Side-chain variants of a minibinder against a transposase IS4-like domain-containing protein

The target was a transposase IS4-like domain-containing protein from Eubacteriales, and the sequence used may represent a single domain of it. Its site comprised a helical face bearing methionines, small residues and glutamates, together with a short strand and neighboring loops.

Target sequence: MTWYKEYYAGESIAGKKERIKWKILHHAGQIEIYVIAVSSSPGNLLDIIPSWELMQKYYPKSELLIVGVDKGYENAMELAGMIVMDVYQKTGDFKVREYFLEKHREQLRKGHKWKSCS

Starting design, a minibinder of 69 residues: NPFTKAELAELFRRAMKALKAYFAAWNRIYKAKGVGGVPPSEIPSDAEIERLYRAQEREFKAYFNALAQ

Computed backbone of the complex, before any changes:
Amino acid sequence: MTWYKEYYAGESIAGKKERIKWKILHHAGQIEIYVIAVSSSPGNLLDIIPSWELMQKYYPKSELLIVGVDKGYENAMELAGMIVMDVYQKTGDFKVREYFLEKHREQLRKGHKWKSCS
Amino acid sequence: NPFTKAELAELFRRAMKALKAYFAAWNRIYKAKGVGGVPPSEIPSDAEIERLYRAQEREFKAYFNALAQ
Repeated sequence: MTWYKEYYAGESIAGKKERIKWKILHHAGQIEIYVIAVSSSPGNLLDIIPSWELMQKYYPKSELLIVGVDKGYENAMELAGMIVMDVYQKTGDFKVREYFLEKHREQLRKGHKWKSCS
Repeated sequence: NPFTKAELAELFRRAMKALKAYFAAWNRIYKAKGVGGVPPSEIPSDAEIERLYRAQEREFKAYFNALAQ
């Protein structure tokens, strides 16, 4: 699982987002925490995944790009909608998956392009 | 002006409701494929997913058009 460098966080958890990310990465249990991920399914917008499902050893996490995190399912739904709104405002379309994959690749190129010769 | 605060709030509510229905439908698909917390008895069809996608697209465009005024 990969985290988008500029991932969104709900207002209620914005000051704690690094701690929440750390707990997800270390499989520490968290009540009512959801992640918002770019879907592996073409044409889909976003997936809203409970953080406790990511703690399952057999959960398929390798393809996940995390773009958001929030506390509470209704809050996560609203945040996912705000993310889609932000993408539409910037691009004029609903190609949310393509937007984040391209932005993520640009961020990796900035940090890794001159190092890729290894 | 063309849109009141109340009208913009209603358009936003409609757009979010349509998006929530779309996300909920996809969540049922993914949970049905794994260790699901959601019963698989109501897995949406491809046609239902397409309908929900178009509904959220329509409501979001209406909201953004109103907001831009």

All structures and effects described here came from computation, and none was measured in the laboratory. Each variant was compared with the parent sequence, meaning the best design up to that point.

G34Y left predicted binding essentially unchanged. The swap put a large aromatic side chain in place of a glycine in the binder's first helix. Neither the starting design nor the variant could be placed reliably on the target, so no contact could be assigned, and the swap was not kept.

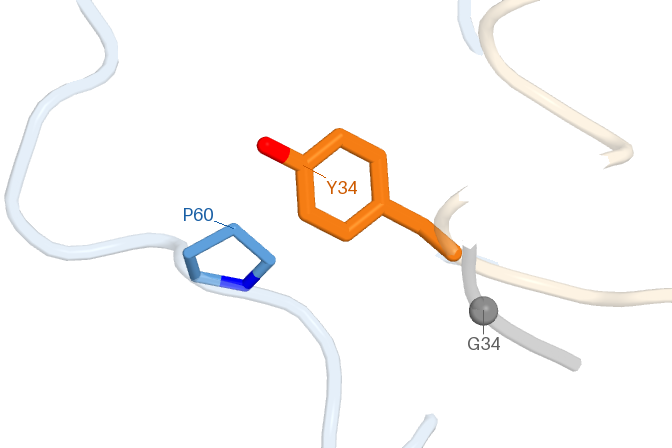
G34Y is shown with target Pro60, with the old residue in gray, the new one in orange and the target in blue. The close-ups each come from a single predicted structure, whose polar contacts are dashed; the text follows the consensus of the predictions, so the two can differ.

K61R, in the second helix, was neutral by the score. Arginine preserved the positive charge of the lysine, and the binder's position on the target remained uncertain. The starting design stayed the parent sequence.

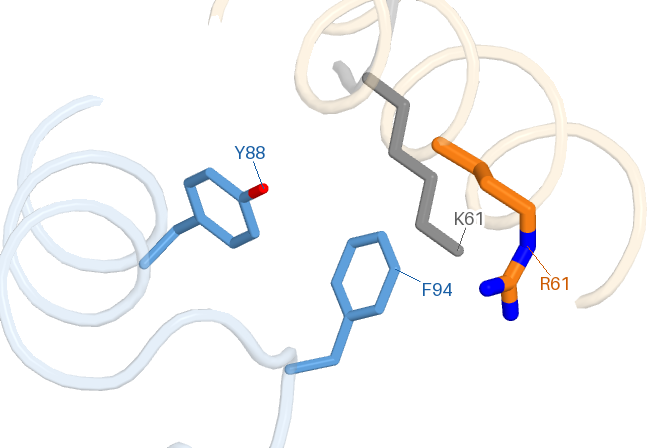
K61R is shown with target Tyr88 and Phe94.

F12R was predicted to bind better. With this swap in the first helix the binder took up a defined position, in which Arg12 formed a salt bridge with target Glu78 and rested against target Met85. Arginine probably suited this spot because its charged tip can pair with a carboxylate while its aliphatic stem lies along a methionine, whereas phenylalanine offers only the nonpolar surface. The swap was carried forward.

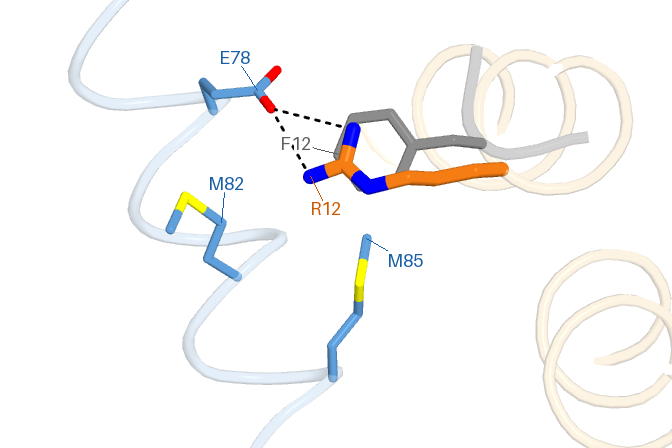
F12R is shown with target Glu78, Met82 and Met85.

With Y30E + G34Y, predicted affinity rose. In the first helix, binder Tyr30 had lain against target Asp47 and hydrogen-bonded to it. Glu30 instead formed a hydrogen bond to target Ser41, although it brought a negative charge close to that of Asp47. Binder Gly34 had made no consistent contact, whereas Tyr34 met target Pro60, and aromatic rings often stack well on proline. Both swaps entered the parent sequence. The gain could not be assigned to either, since G34Y had been tested alone only in a design with no defined position.

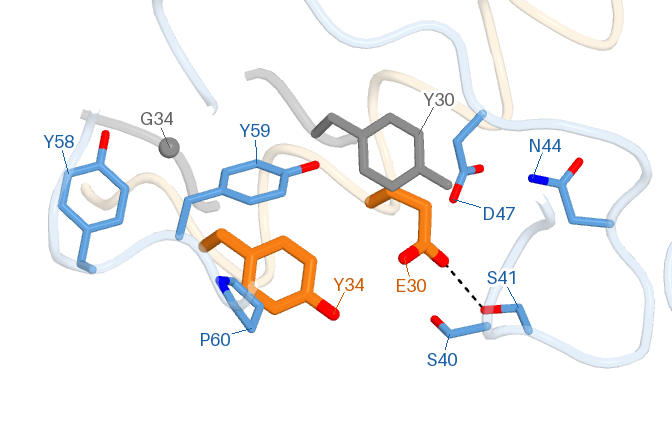
Y30E + G34Y is shown with target Ser41, Asn44, Asp47, Tyr59 and Pro60.

W26R was predicted to bind worse and was not kept. Trp26, in the binder's first helix, had covered target Ser41 and Asn44, while Arg26 lay against target Gly43 and hydrogen-bonded to its backbone. Binder Tyr22 also lost its hydrogen bond to target Asn44, and binder Phe23 its contact with target Ile48. In this parent sequence, the broad indole ring may have helped to seat its neighbors against the target's loop and strand.

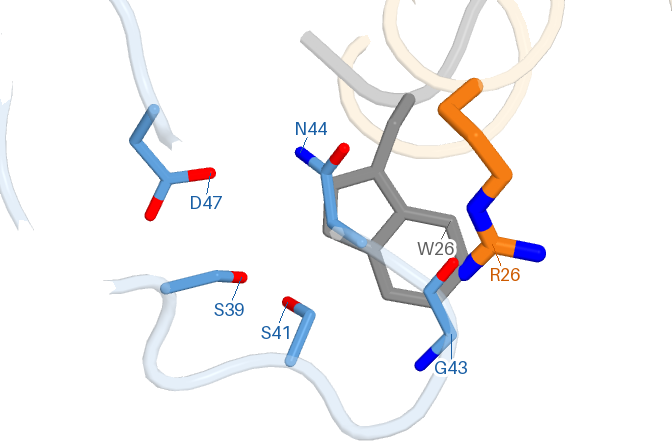
W26R is shown with target Ser41, Gly43, Asn44 and Asp47.

A24Y + F60W was inferior by the score. Binder Ala24 had only grazed target Tyr73 and Met77, whereas Tyr24 made fuller contact with both and hydrogen-bonded to target Glu74. In the second helix, Trp60 retained the contacts of Phe60 with target Met85 and Phe94 but lost Val84, and binder Met16 and Tyr63 both parted from Met85. The added bulk may have held the binder away from the target helix, though neither swap was tested alone. The pair was dropped.

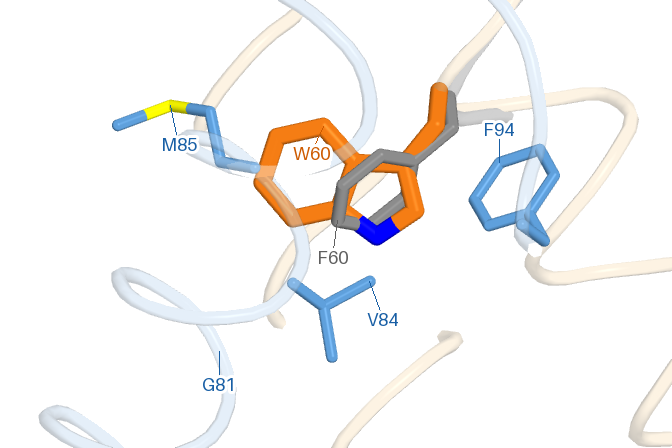
F60W is shown with target Gly81, Val84, Met85 and Phe94.

M16N was predicted to be severely damaging. Met16, in the binder's first helix, had stretched across target Glu78, Gly81 and Met85. The variant adopted a different binding arrangement, with Asn16 touching and hydrogen-bonding to target Glu32. A glycine leaves a shallow hollow on a helix surface, and a long nonpolar side chain probably filled this one as a short polar amide could not. Met16 was retained.

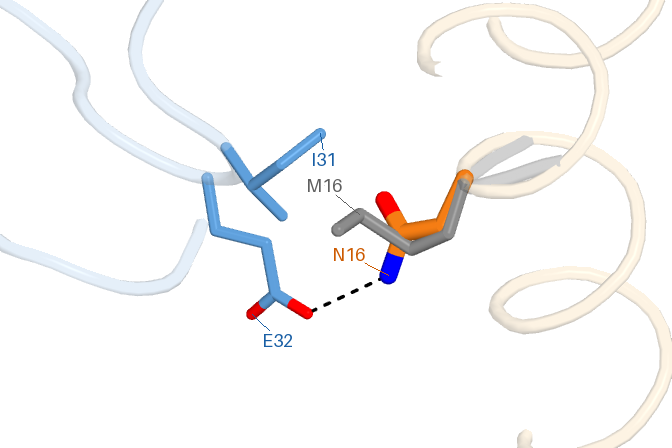
M16N is shown with target Ile31 and Glu32, with the parent binder superimposed on the variant's pose.

Predicted affinity fell with E57K, which was discarded. In the second helix, Lys57 contacted target Phe94 just as Glu57 had, so the contacts at this position did not explain the result. Nearby, binder Tyr53 lost touch with target Leu45, which suggested an indirect effect.

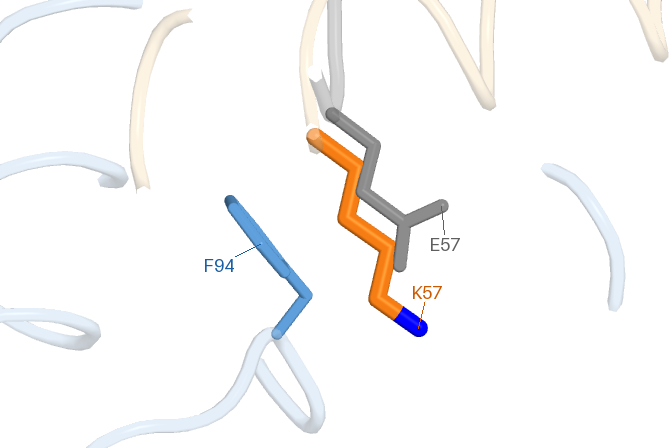
E57K is shown with target Phe94.

Y22F + F64L was predicted to bind far worse, and the variant could no longer be placed with confidence. In the parent sequence, Tyr22 of the first helix had hydrogen-bonded to target Asn44 and leaned on Leu45, while Phe64 of the second had spanned target Met85, Tyr88 and Gln89. One swap removed a hydroxyl and the other an aromatic ring, and either loss or both could have been responsible. Neither swap was kept.

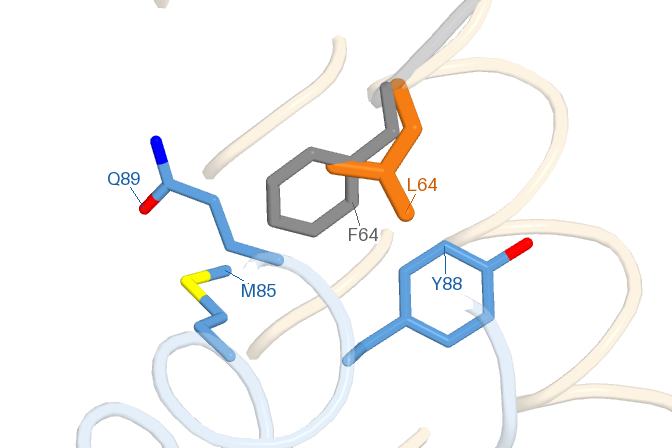
F64L is shown with target Met85, Tyr88 and Gln89, with the variant superimposed on the parent's pose.

R12V + Y63T was far inferior by the score and left the binder without a reliable position. Valine could not reproduce the salt bridge from binder Arg12 to target Glu78. In addition, Arg12 and second-helix Tyr63 had both reached target Met85, which short, branched side chains might fail to do. The outcome agreed with the earlier benefit of Arg12 but did not separate the swaps, and both were dropped.

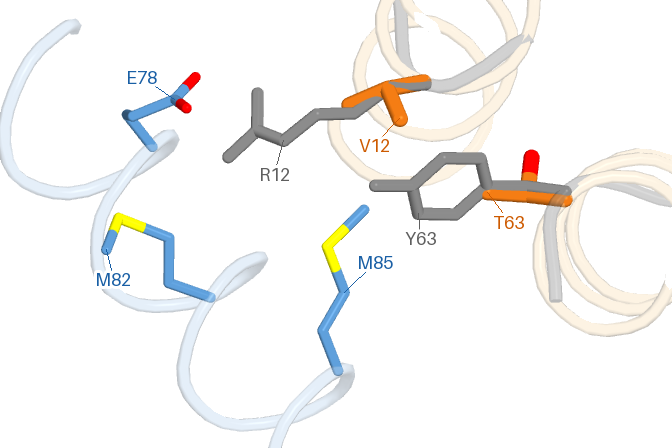
R12V + Y63T is shown with target Glu78, Met82 and Met85, with the variant overlaid on the parent's pose.

With M16K + W26T, predicted affinity fell steeply. Binder Lys16 formed a salt bridge with target Glu78 but gave up the methionine's packing over Gly81 and Met85. Binder Thr26 only brushed target Asn44 and Leu46, where tryptophan had rested on Ser41 and Asn44. The new charge pair apparently did not compensate for the lost packing, although each swap's share was unknown. The parent sequence was unchanged.

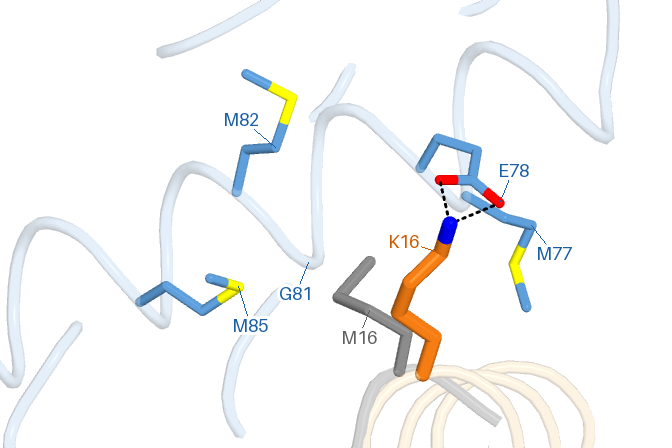
M16K is shown with target Glu78, Gly81, Met82 and Met85.

Y34K + E57L was predicted to be damaging and was set aside. Binder Lys34 lay against target Tyr59 in place of Pro60, and Leu57 kept the contact with target Phe94. Binder Trp26 gained contact with target Gly43, but the hydrogen bond from binder Tyr22 to target Asn44 disappeared. As with E57K, binder Tyr53 left target Leu45, so Glu57 may have helped to position it. A cost from losing the Tyr34 ring was also possible.

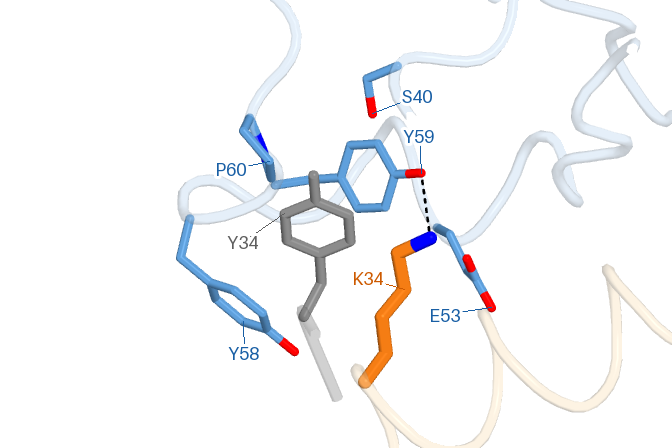
Y34K is shown with target Glu53, Tyr58, Tyr59 and Pro60.

F60V was predicted to be highly advantageous. Binder Phe60 had sat against target Val84, Met85 and Phe94, whereas the smaller Val60 touched Tyr88 and Phe94. Although binder Tyr63 lost target Met85, the first helix engaged more fully: Met16 reached target Met82, Leu19 reached Met85, and Phe23 reached Gly81. The phenylalanine had probably been too large to let the helices settle together, a reading consistent with the poorer score of the variant containing Trp60. F60V joined the parent sequence.

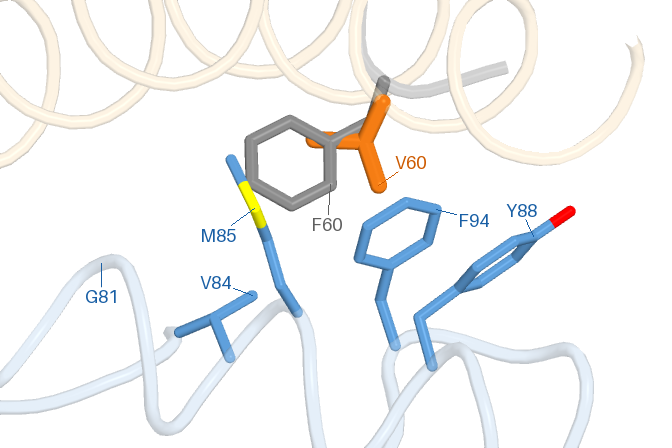
F60V is shown with target Val84, Met85, Tyr88 and Phe94.

F23I was predicted to be tolerated, with no clear gain, and was not adopted. Phe23, in the binder's first helix, had covered a nonpolar patch formed by target Leu45, Ile48, Met77, Ala80, Gly81 and Val84, of which Ile23 kept only Met77 and Ala80. Binder Tyr22 left target Asn44 for a hydrogen bond to the Gly43 backbone. Binder Trp26 lost a hydrogen bond to target Asp47 and gained contact with Gly43, while binder Glu30 hydrogen-bonded to target Ser41. These shifts may have offset the reduced packing.

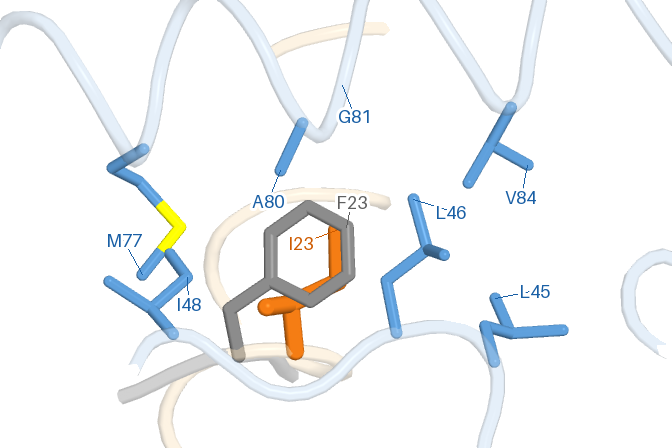
F23I is shown with target Leu45, Ile48, Met77, Ala80, Gly81 and Val84.

Q56M scored about level with the parent sequence and was not carried forward. Gln56, in the binder's second helix, had touched target Leu45 and Phe94, while Met56 touched only Phe94, so the more hydrophobic side chain found no new partner. Binder Tyr22, Trp26 and Glu30 shifted as they had with F23I, suggesting that the target loop allowed alternative arrangements of similar merit.

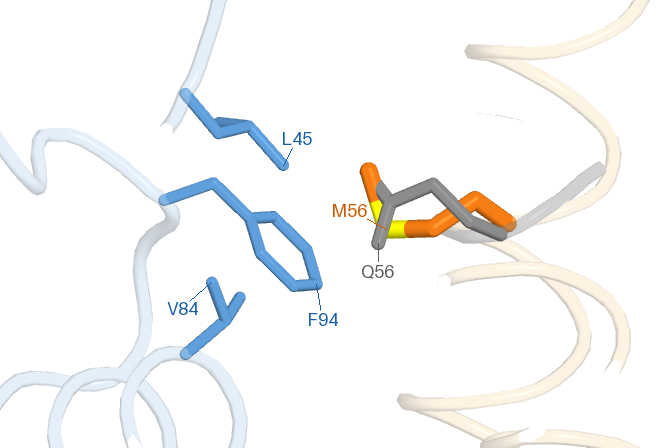
Q56M is shown with target Leu45, Val84 and Phe94.

W26R, made this time in the parent sequence containing Val60, left predicted affinity about the same. Binder Arg26 kept contact with target Asn44 but lacked the tryptophan's packing against Ser41 and its hydrogen bond to Asp47. Binder Tyr22 no longer packed against Asn44, yet its hydrogen bond survived, as did the contact of binder Phe23 with target Ile48. Both had been lost in the earlier W26R variant, so the closer fit with Val60 may have made the indole less important. Trp26 was retained.

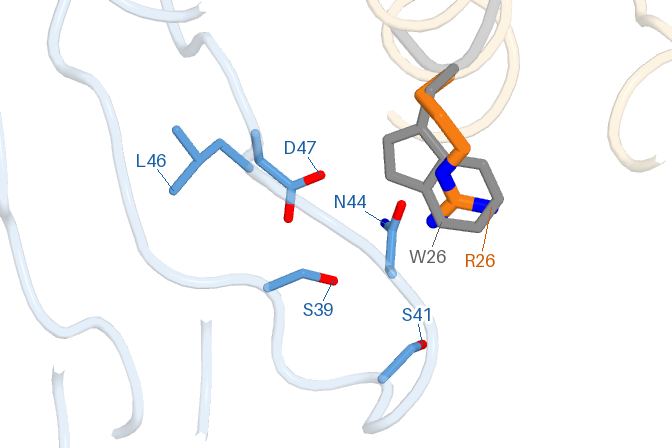
W26R is shown with target Ser41, Asn44, Leu46 and Asp47.

The best design overall carried F12R + Y30E + G34Y + F60V. It was predicted to bind far better than the starting design, and its interface was modelled with confidence.

Final sequence: NPFTKAELAELRRRAMKALKAYFAAWNRIEKAKYVGGVPPSEIPSDAEIERLYRAQEREVKAYFNALAQ

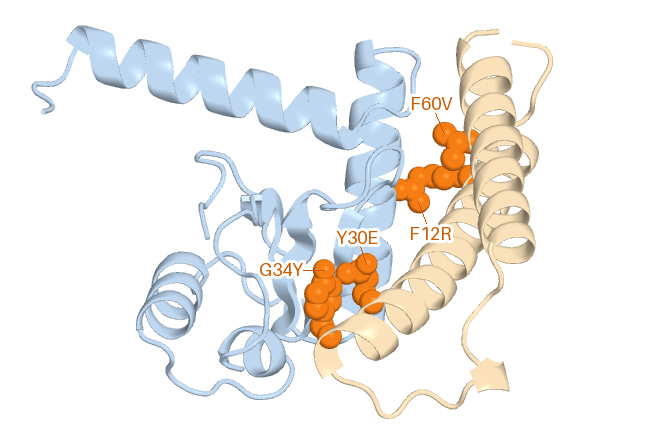
The final complex is shown with the target in pale blue, the binder in pale orange and the side chains that differ from the starting design as orange spheres.

Taken together, the predictions favored a nonpolar core of binder Met16, Leu19 and Phe23 over the target helix around Gly81, with isoleucine tolerated at position 23. Beside it they favored arginine at binder position 12, near target Glu78, which formed a salt bridge with binder Lys20 in the final model. On the second helix, a small nonpolar residue was preferred at position 60, facing target Tyr88 and Phe94, flanked by Glu57 and the ring of Phe64. Binder Tyr22 and Trp26 met the loop around target Asn44, although arginine could stand in at position 26 once Val60 was present, and binder Glu30 and Tyr34 were favored as a pair. The predictions argued against a short polar residue at binder position 16, a bulky ring at 60 and lysine at 57. They also disfavored trimming Tyr22 together with Phe64, or Arg12 together with Tyr63, and gaining polar contacts at the expense of packing against the target helix.